Interviewer: The target is a DUF192 domain-containing protein from Gammaproteobacteria: MIIYRNLTGLLLLLITSSAVLAMDQAQVTVGSATFRVEVAQTPHERAQGLMFRRELPPDQGMLFIQSPSRAVFWMKNTYIPLDLLYFDADGRLAQIVAEVPPCTVPDCPSYSSHTTTIRYVLELNAGAAAQHHIEIGDRLRLEP

The starting binder is a nanobody, numbered sequentially along its chain: EVQLVESGGGLVQAGGSLRLSCVASGISSLSPSMAWYRQPPGNERDWVATIYRDNTNYADSVKGRFTVSRDNAKNTLYLQMNSLEPEDTATYYCWDTPRQIWGQGTLVTVSS

In silico complex, binder last:
Amino acid sequence: MIIYRNLTGLLLLLITSSAVLAMDQAQVTVGSATFRVEVAQTPHERAQGLMFRRELPPDQGMLFIQSPSRAVFWMKNTYIPLDLLYFDADGRLAQIVAEVPPCTVPDCPSYSSHTTTIRYVLELNAGAAAQHHIEIGDRLRLEP
Amino acid sequence: EVQLVESGGGLVQAGGSLRLSCVASGISSLSPSMAWYRQPPGNERDWVATIYRDNTNYADSVKGRFTVSRDNAKNTLYLQMNSLEPEDTATYYCWDTPRQIWGQGTLVTVSS
Repeated sequence: MIIYRNLTGLLLLLITSSAVLAMDQAQVTVGSATFRVEVAQTPHERAQGLMFRRELPPDQGMLFIQSPSRAVFWMKNTYIPLDLLYFDADGRLAQIVAEVPPCTVPDCPSYSSHTTTIRYVLELNAGAAAQHHIEIGDRLRLEP
Repeated sequence: EVQLVESGGGLVQAGGSLRLSCVASGISSLSPSMAWYRQPPGNERDWVATIYRDNTNYADSVKGRFTVSRDNAKNTLYLQMNSLEPEDTATYYCWDTPRQIWGQGTLVTVSS
């Protein structure tokens, strides 16, 4: 009986983790501004967010999609400052929390929405909302 | 070190008006995102209004009666309250949203 030693084969299989799969990507338009976004829909994707990212290109962001509810977002393990844009179920911008600082300490504050009907949250680089003249009441349009 | 101090509260008759001020110190400029909250006696703190730069949003109970504005040169946020009702009686708080800082509050009492 020949015992087959597959030690080299087993090590190669550890590299094929599906953790390499990127989030879906889309384009969003807010008012007249367009951004390429990664879309966080699953609980795991939403929990990960922009954690550990050291940069975000100026025309990019992350779109979080949830059942209409109070948005509760934090900056834990987020290295870059962000603008948080909270959109209601009709896709109207209800609240902007601009220039939220990074947080790499154990206790990070949460930034909750004022209302309980938030369906979309868009995270952009800090200052992007001002630069693009984004205003409360602007509509989110998600491109297929 | 960063402090928010509200003023302008007091006793006013129903139908009257008040203007509240919130002066920020220890910073060179107001945060772009600020808010007003109020706490009625014996109740929880309720959201009143939000401002982002010059854009505003209001709770339904105050829309059309209250106006938020800001004077960045004076590091001051304002709340203009018109057509006051007894239900507007509360301690009013200024909130710096990105810094997570509350003011100390100013009491508004609206009498019939």

Where does it sit?

Designer: Along the target's A94 to V97 strand and the loop that follows, reaching Y111 and H114 in another loop, A130 in a helix, and E135 and I136 beyond it. All structures and binding outcomes here are computed predictions, not measurements.

Interviewer: The first mutation is P to L at position 32, in CDR1, where proline rests against target A98 and E99. Does the mutant retain less predicted affinity than the start?

Designer: Yes, far less, and it has no reliable pose. Leucine may be hard to accommodate in this arrangement of the loops. The start remains the current lead.

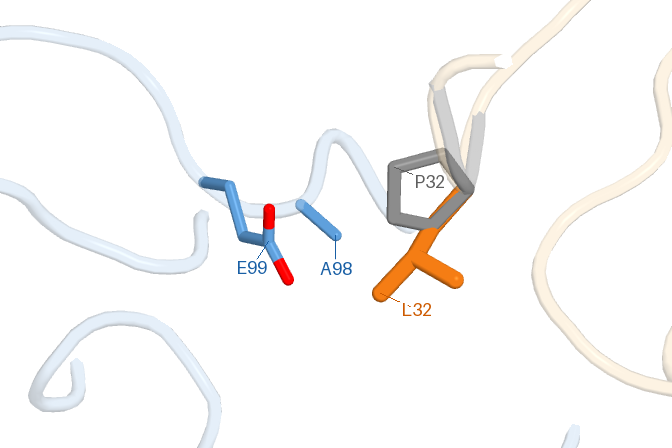
P to L at position 32, overlaid on the starting pose near target A98 and E99, with the old side chain gray, the new one orange and target residues blue. Here and below, any dashes link polar atoms that lie close in one sampled model; the discussion ignores those that don't recur across predictions.

Interviewer: Take P to T at position 98, in CDR3. The proline's backbone hydrogen-bonds to target Y111. Is the predicted effect enhancing, neutral or detrimental?

Designer: Enhancing, and this becomes the current lead. Threonine hydrogen-bonds to the backbone of target A98 instead. Binder W47 gains contact with target T115, while binder P32 and Q100 lose target E99 and P109, respectively. The new bond or a freer backbone may seat the loop better.

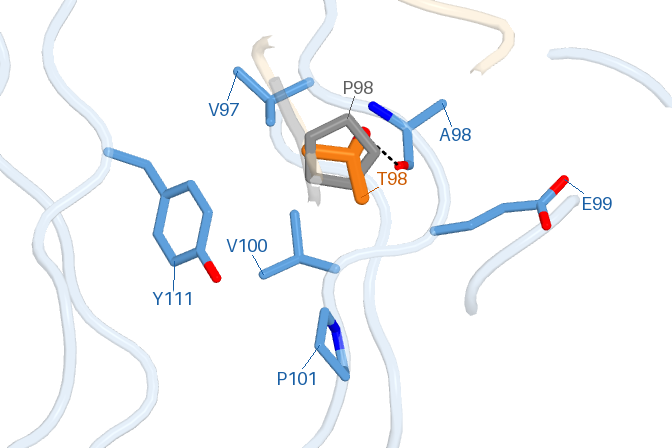
P to T at position 98, with target V97 through P101 and Y111.

Interviewer: In CDR2, N57 hydrogen-bonds to target A94's backbone and lies against I136. Suppose I claim that N to K at position 57 improves predicted binding.

Designer: I disagree; it is predicted to bind far worse, with no dependable pose. Long, charged lysine probably cannot reproduce the short amide's bond.

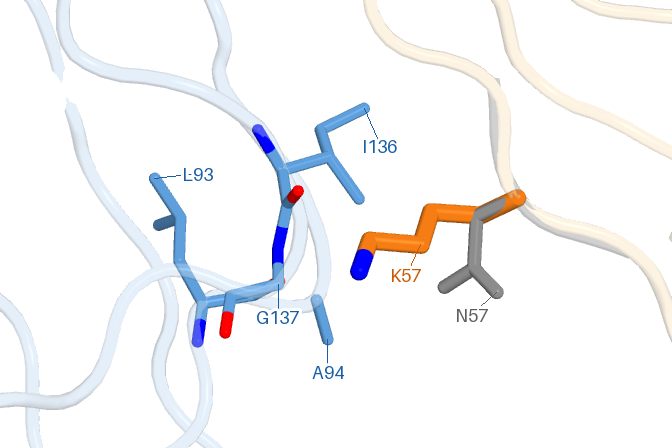
N to K at position 57, overlaid on the lead's pose near target A94 and I136.

Interviewer: Binder D54, also in CDR2, has no lasting target contact. Does D to G at position 54 undermine the current lead?

Designer: No, predicted binding keeps pace, but the mutation isn't kept. Glycine makes no steady contact either, which may explain the tolerance, although binder Y52 loses target A129 and binder N55 loses its bond to I136's backbone.

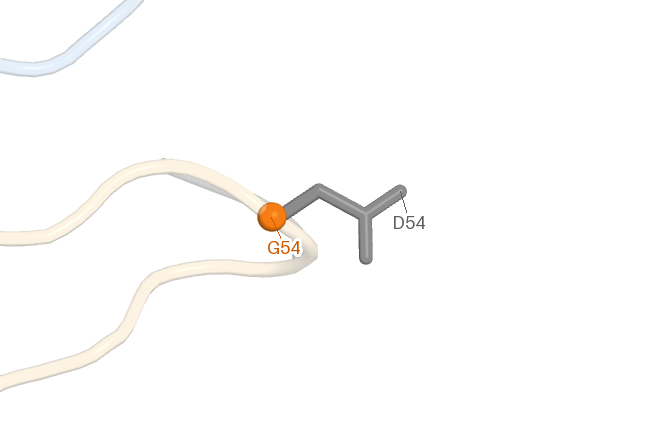
D to G at position 54, with no target residue close enough to show.

Interviewer: Y52 in CDR2 nestles against target I96, A98, A129 and I136 and hydrogen-bonds to A130's backbone. What's the likely effect of Y to V at position 52?

Designer: A large predicted loss. The nanobody adopts a different pose, with valine against target P109. Valine presumably lacks the reach to cover that nonpolar patch.

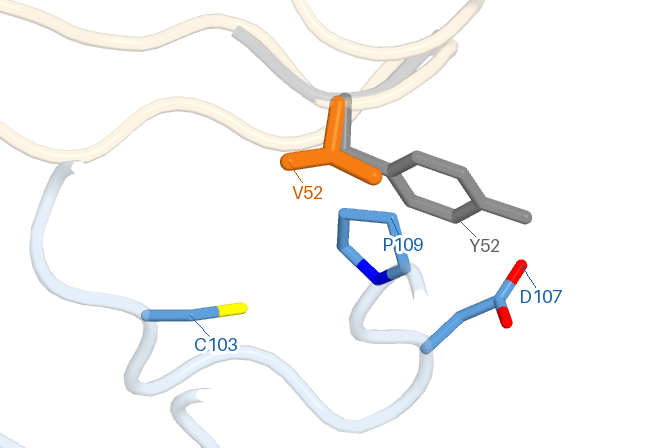
Y to V at position 52, with the lead overlaid on the new pose near target C103, D107 and P109.

Interviewer: Binder T98 bonds to target A98's backbone. Does T to V at position 98 leave less predicted affinity?

Designer: Yes, far less. Valine holds no steady contact, and binder Y52 and R53 lose their packing with target A129 and A130, respectively. Valine has threonine's shape without its hydroxyl, so this version of the binder may depend on that bond.

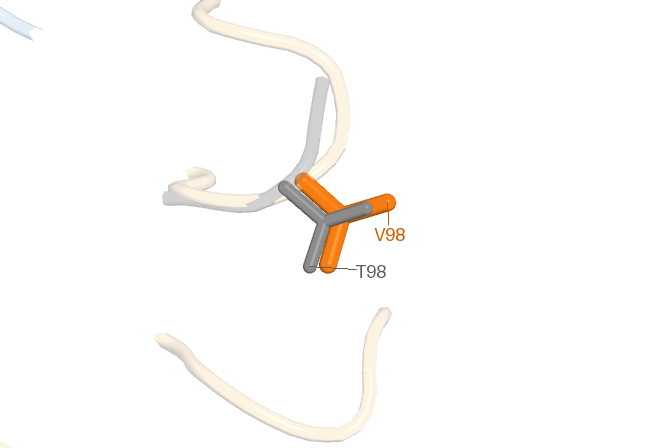
T to V at position 98, with the lead overlaid on the new pose and no target residue close enough to show.

Interviewer: How would you classify Y to H at position 52, putting another ring on the patch around target I96?

Designer: Detrimental in the prediction. The pose changes, and histidine meets target D107, C108 and P109. A smaller, more polar ring seems an inadequate substitute.

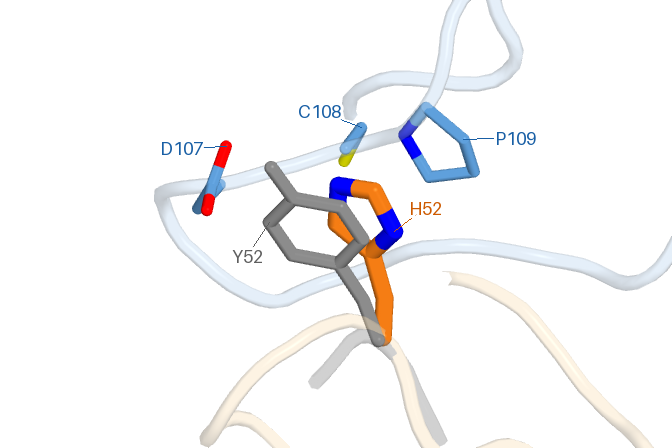
Y to H at position 52, with the lead overlaid on the new pose near target D107, C108 and P109.

Interviewer: T56 in CDR2 only grazes target I136. My claim is that T to D at position 56 makes a better predicted binder. Do you agree?

Designer: No, it is predicted to be far worse. The pose shifts, aspartate finds no steady partner, and binder R53 loses its packing against target A130. Charge beside nonpolar I136 could be unfavorable, but the contacts don't explain so large a drop.

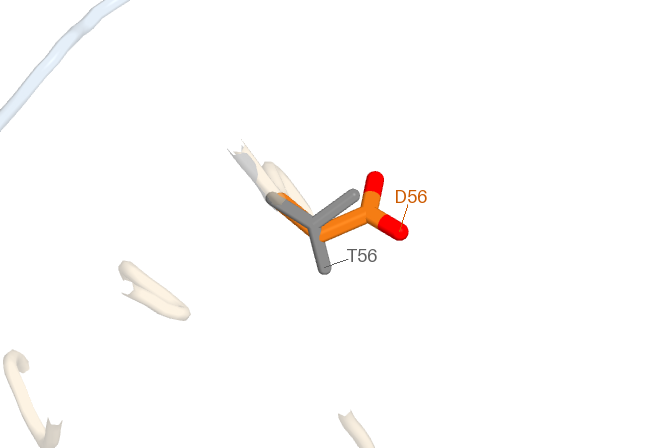
T to D at position 56, with the lead overlaid on the new pose and no target residue close enough to show.

Interviewer: Does T to E at position 98, replacing the hydrogen-bond partner of target A98, undermine predicted binding?

Designer: Yes, severely, and no convincing pose emerges. Glutamate is longer, and its charge may be unwelcome near target E99.

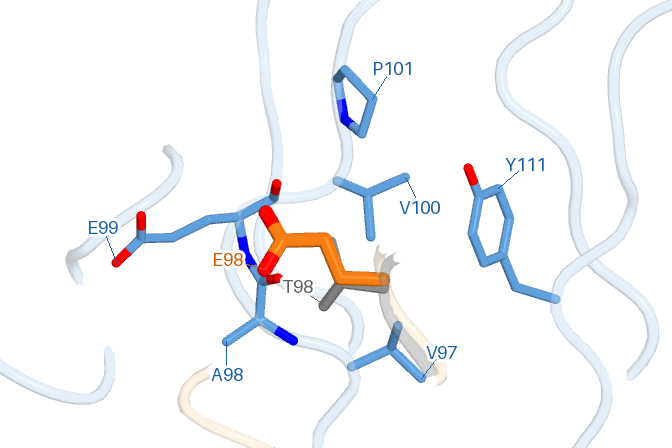
T to E at position 98, overlaid on the lead's pose near target V97 through P101 and Y111.

Interviewer: What should we expect from N to F at position 57, where asparagine meets target A94 and I136?

Designer: A large predicted loss, with the pose uncertain. Phenylalanine is bulky and its ring cannot supply the bond to A94. Together with lysine, it suggests this spot needs something compact and polar.

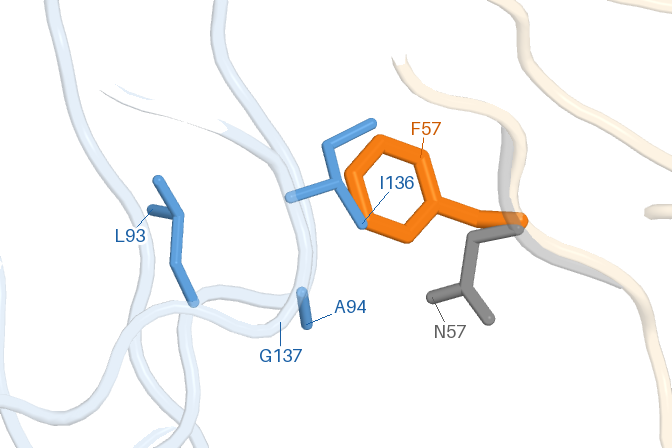
N to F at position 57, overlaid on the lead's pose near target A94 and I136.

Interviewer: Consider P to L at position 32 again, now with binder T98 present and the proline touching only target A98. Does it retain less predicted affinity?

Designer: No, it holds more and becomes the current lead. Leucine also lies against A98, so the contacts don't explain the gain. Only position 98 differs from the earlier attempt, which suggests that the change in CDR3 lets leucine fit.

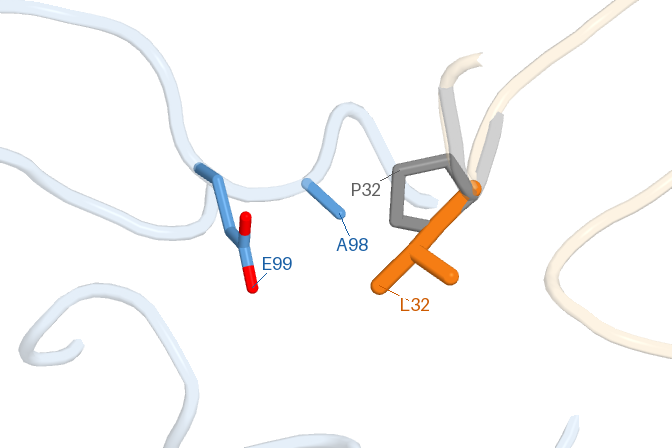
P to L at position 32, with target A98 and E99.

Interviewer: Classify A to S at position 35, in CDR1, where alanine just brushes target H114.

Designer: Strongly detrimental, by prediction. Serine still only brushes H114. Binder Q100 gains contact with target P109 and a bond to S110's backbone, but binder S33 loses its bond to A98's backbone. The added hydroxyl may disturb how CDR1 sits.

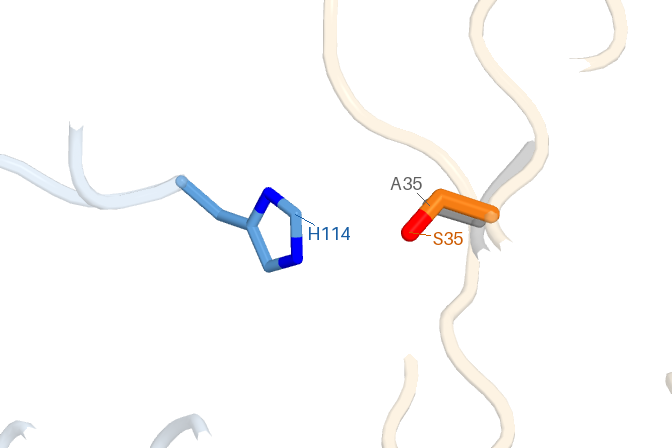
A to S at position 35, with target H114.

Interviewer: N55 in CDR2 touches target E135 and I136 and bonds to I136's backbone. Would you agree that N to S at position 55 improves predicted binding?

Designer: I agree, and this mutant becomes the current lead. Serine keeps the same contacts, so perhaps it simply makes that bond with less crowding.

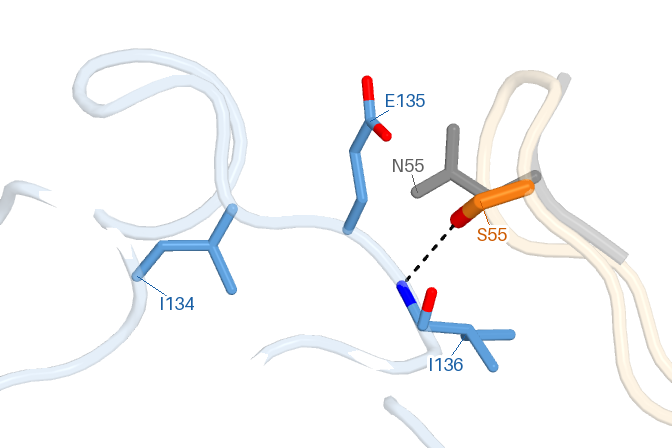
N to S at position 55, with target I134, E135 and I136.

Interviewer: R53 in CDR2 leans on target A130 and bonds to its backbone. Does R to V at position 53 undermine that lead?

Designer: Yes, predicted binding falls sharply and the pose is unresolved. Valine probably misses both arginine's reach and its hydrogen-bond donors.

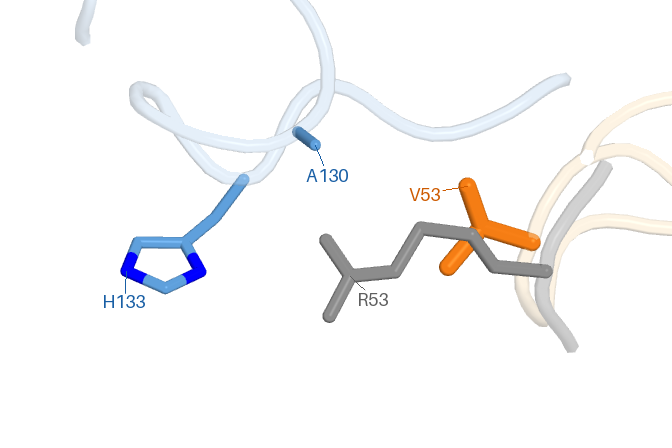
R to V at position 53, overlaid on the lead's pose near target A130 and H133.

Interviewer: What's the likely effect of S to I at position 55, where serine touches target E135 and bonds to I136?

Designer: A large predicted loss, without a trustworthy pose. Asparagine and serine can both hydrogen-bond through their side chains, whereas isoleucine cannot, and its branched bulk may crowd the backbone.

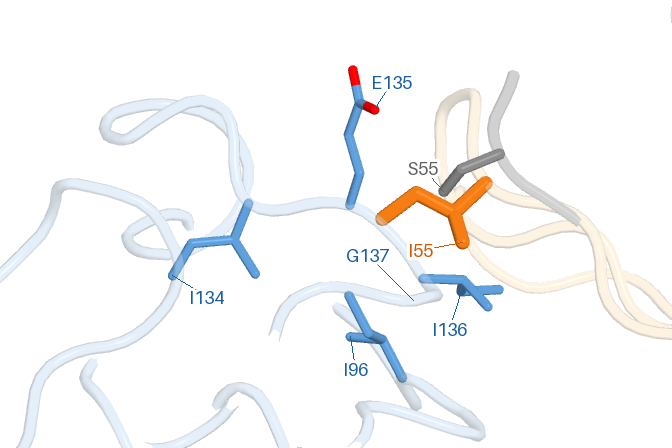
S to I at position 55, overlaid on the lead's pose near target I96 and I134 through G137.

Interviewer: Return to T to V at position 98, now alongside binder L32 and S55. Threonine still bonds to target A98. Does the mutant retain less predicted affinity?

Designer: No, about the same, and threonine stays. Valine only skims target V97 through P101 and Y111, while binder Q100 gains a bond to S110's backbone. That bond, or support from L32 and S55, may make the hydroxyl dispensable here.

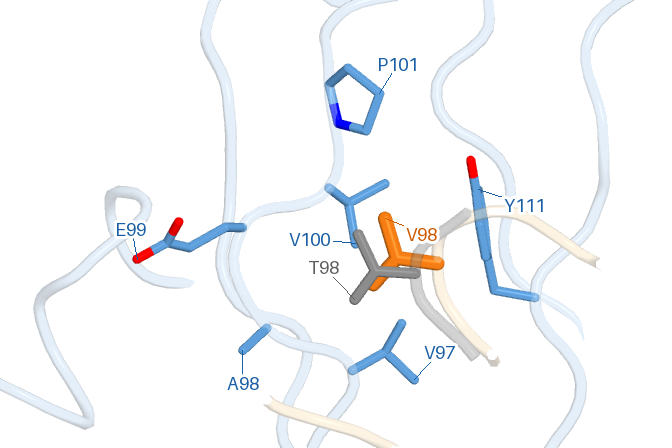
T to V at position 98, with target V97 through P101 and Y111.

Interviewer: T97 in CDR3 sits against target V97. Is T to L at position 97 predicted to be enhancing, neutral or detrimental?

Designer: Neutral, so it isn't carried forward. Leucine keeps V97 and also reaches target Q95 and H114. There seems to be room, but extra contact alone brings no predicted gain.

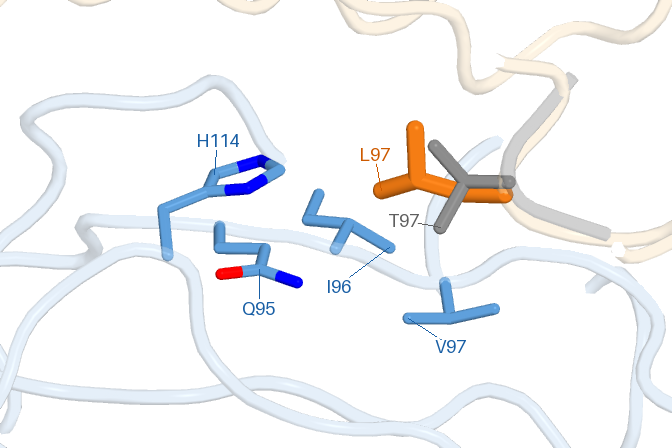
T to L at position 97, with target Q95, I96, V97 and H114.

Interviewer: Binder Y52 still covers the patch around target I96 and bonds to A130. I claim Y to N at position 52 gives a better predicted binder.

Designer: I disagree; it is predicted to bind far worse, with no settled pose. Asparagine can hydrogen-bond but, like valine and histidine, probably cannot span the patch.

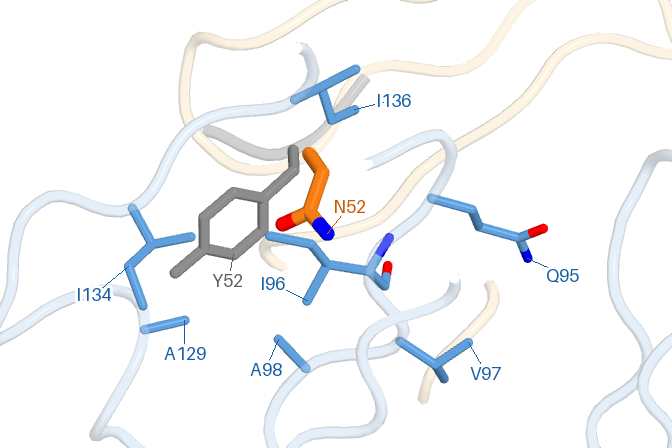
Y to N at position 52, overlaid on the lead's pose near target I96, A98, A129 and I136.

Interviewer: Which design is best overall?

Designer: The one carrying L32, S55 and T98. It has a confidently modelled interface and is predicted to bind far better than the start. Its sequence is: EVQLVESGGGLVQAGGSLRLSCVASGISSLSLSMAWYRQPPGNERDWVATIYRDSTNYADSVKGRFTVSRDNAKNTLYLQMNSLEPEDTATYYCWDTTRQIWGQGTLVTVSS

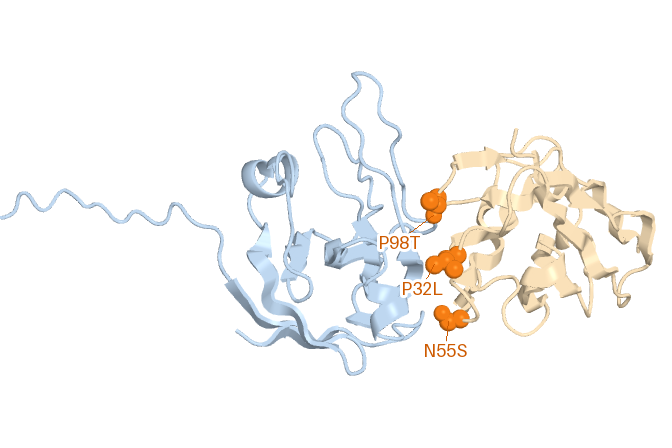
The final complex, with the target pale blue, the binder pale orange and the changed side chains as orange spheres.

Interviewer: What does this target want from a binder?

Designer: The predictions favor hydrogen bonds to its backbone around a nonpolar patch. Binder Y52 covers that patch with a large ring, and long, polar R53 reaches target A130. Compact, polar S55 and N57 bond to target I136 and A94, and S33 to I96 and A98. Binder Y37, W47 and T50 engage target H114, though they were never varied.

Threonine is favored at binder position 98, with valine tolerated only alongside L32 and S55, and leucine at 32 helps once T98 is present. Positions 54 and 97 allow some latitude. The predictions argue against shrinking 52 or 53, adding bulk at 55 or 57, placing acids at 56 or 98, and putting serine at 35.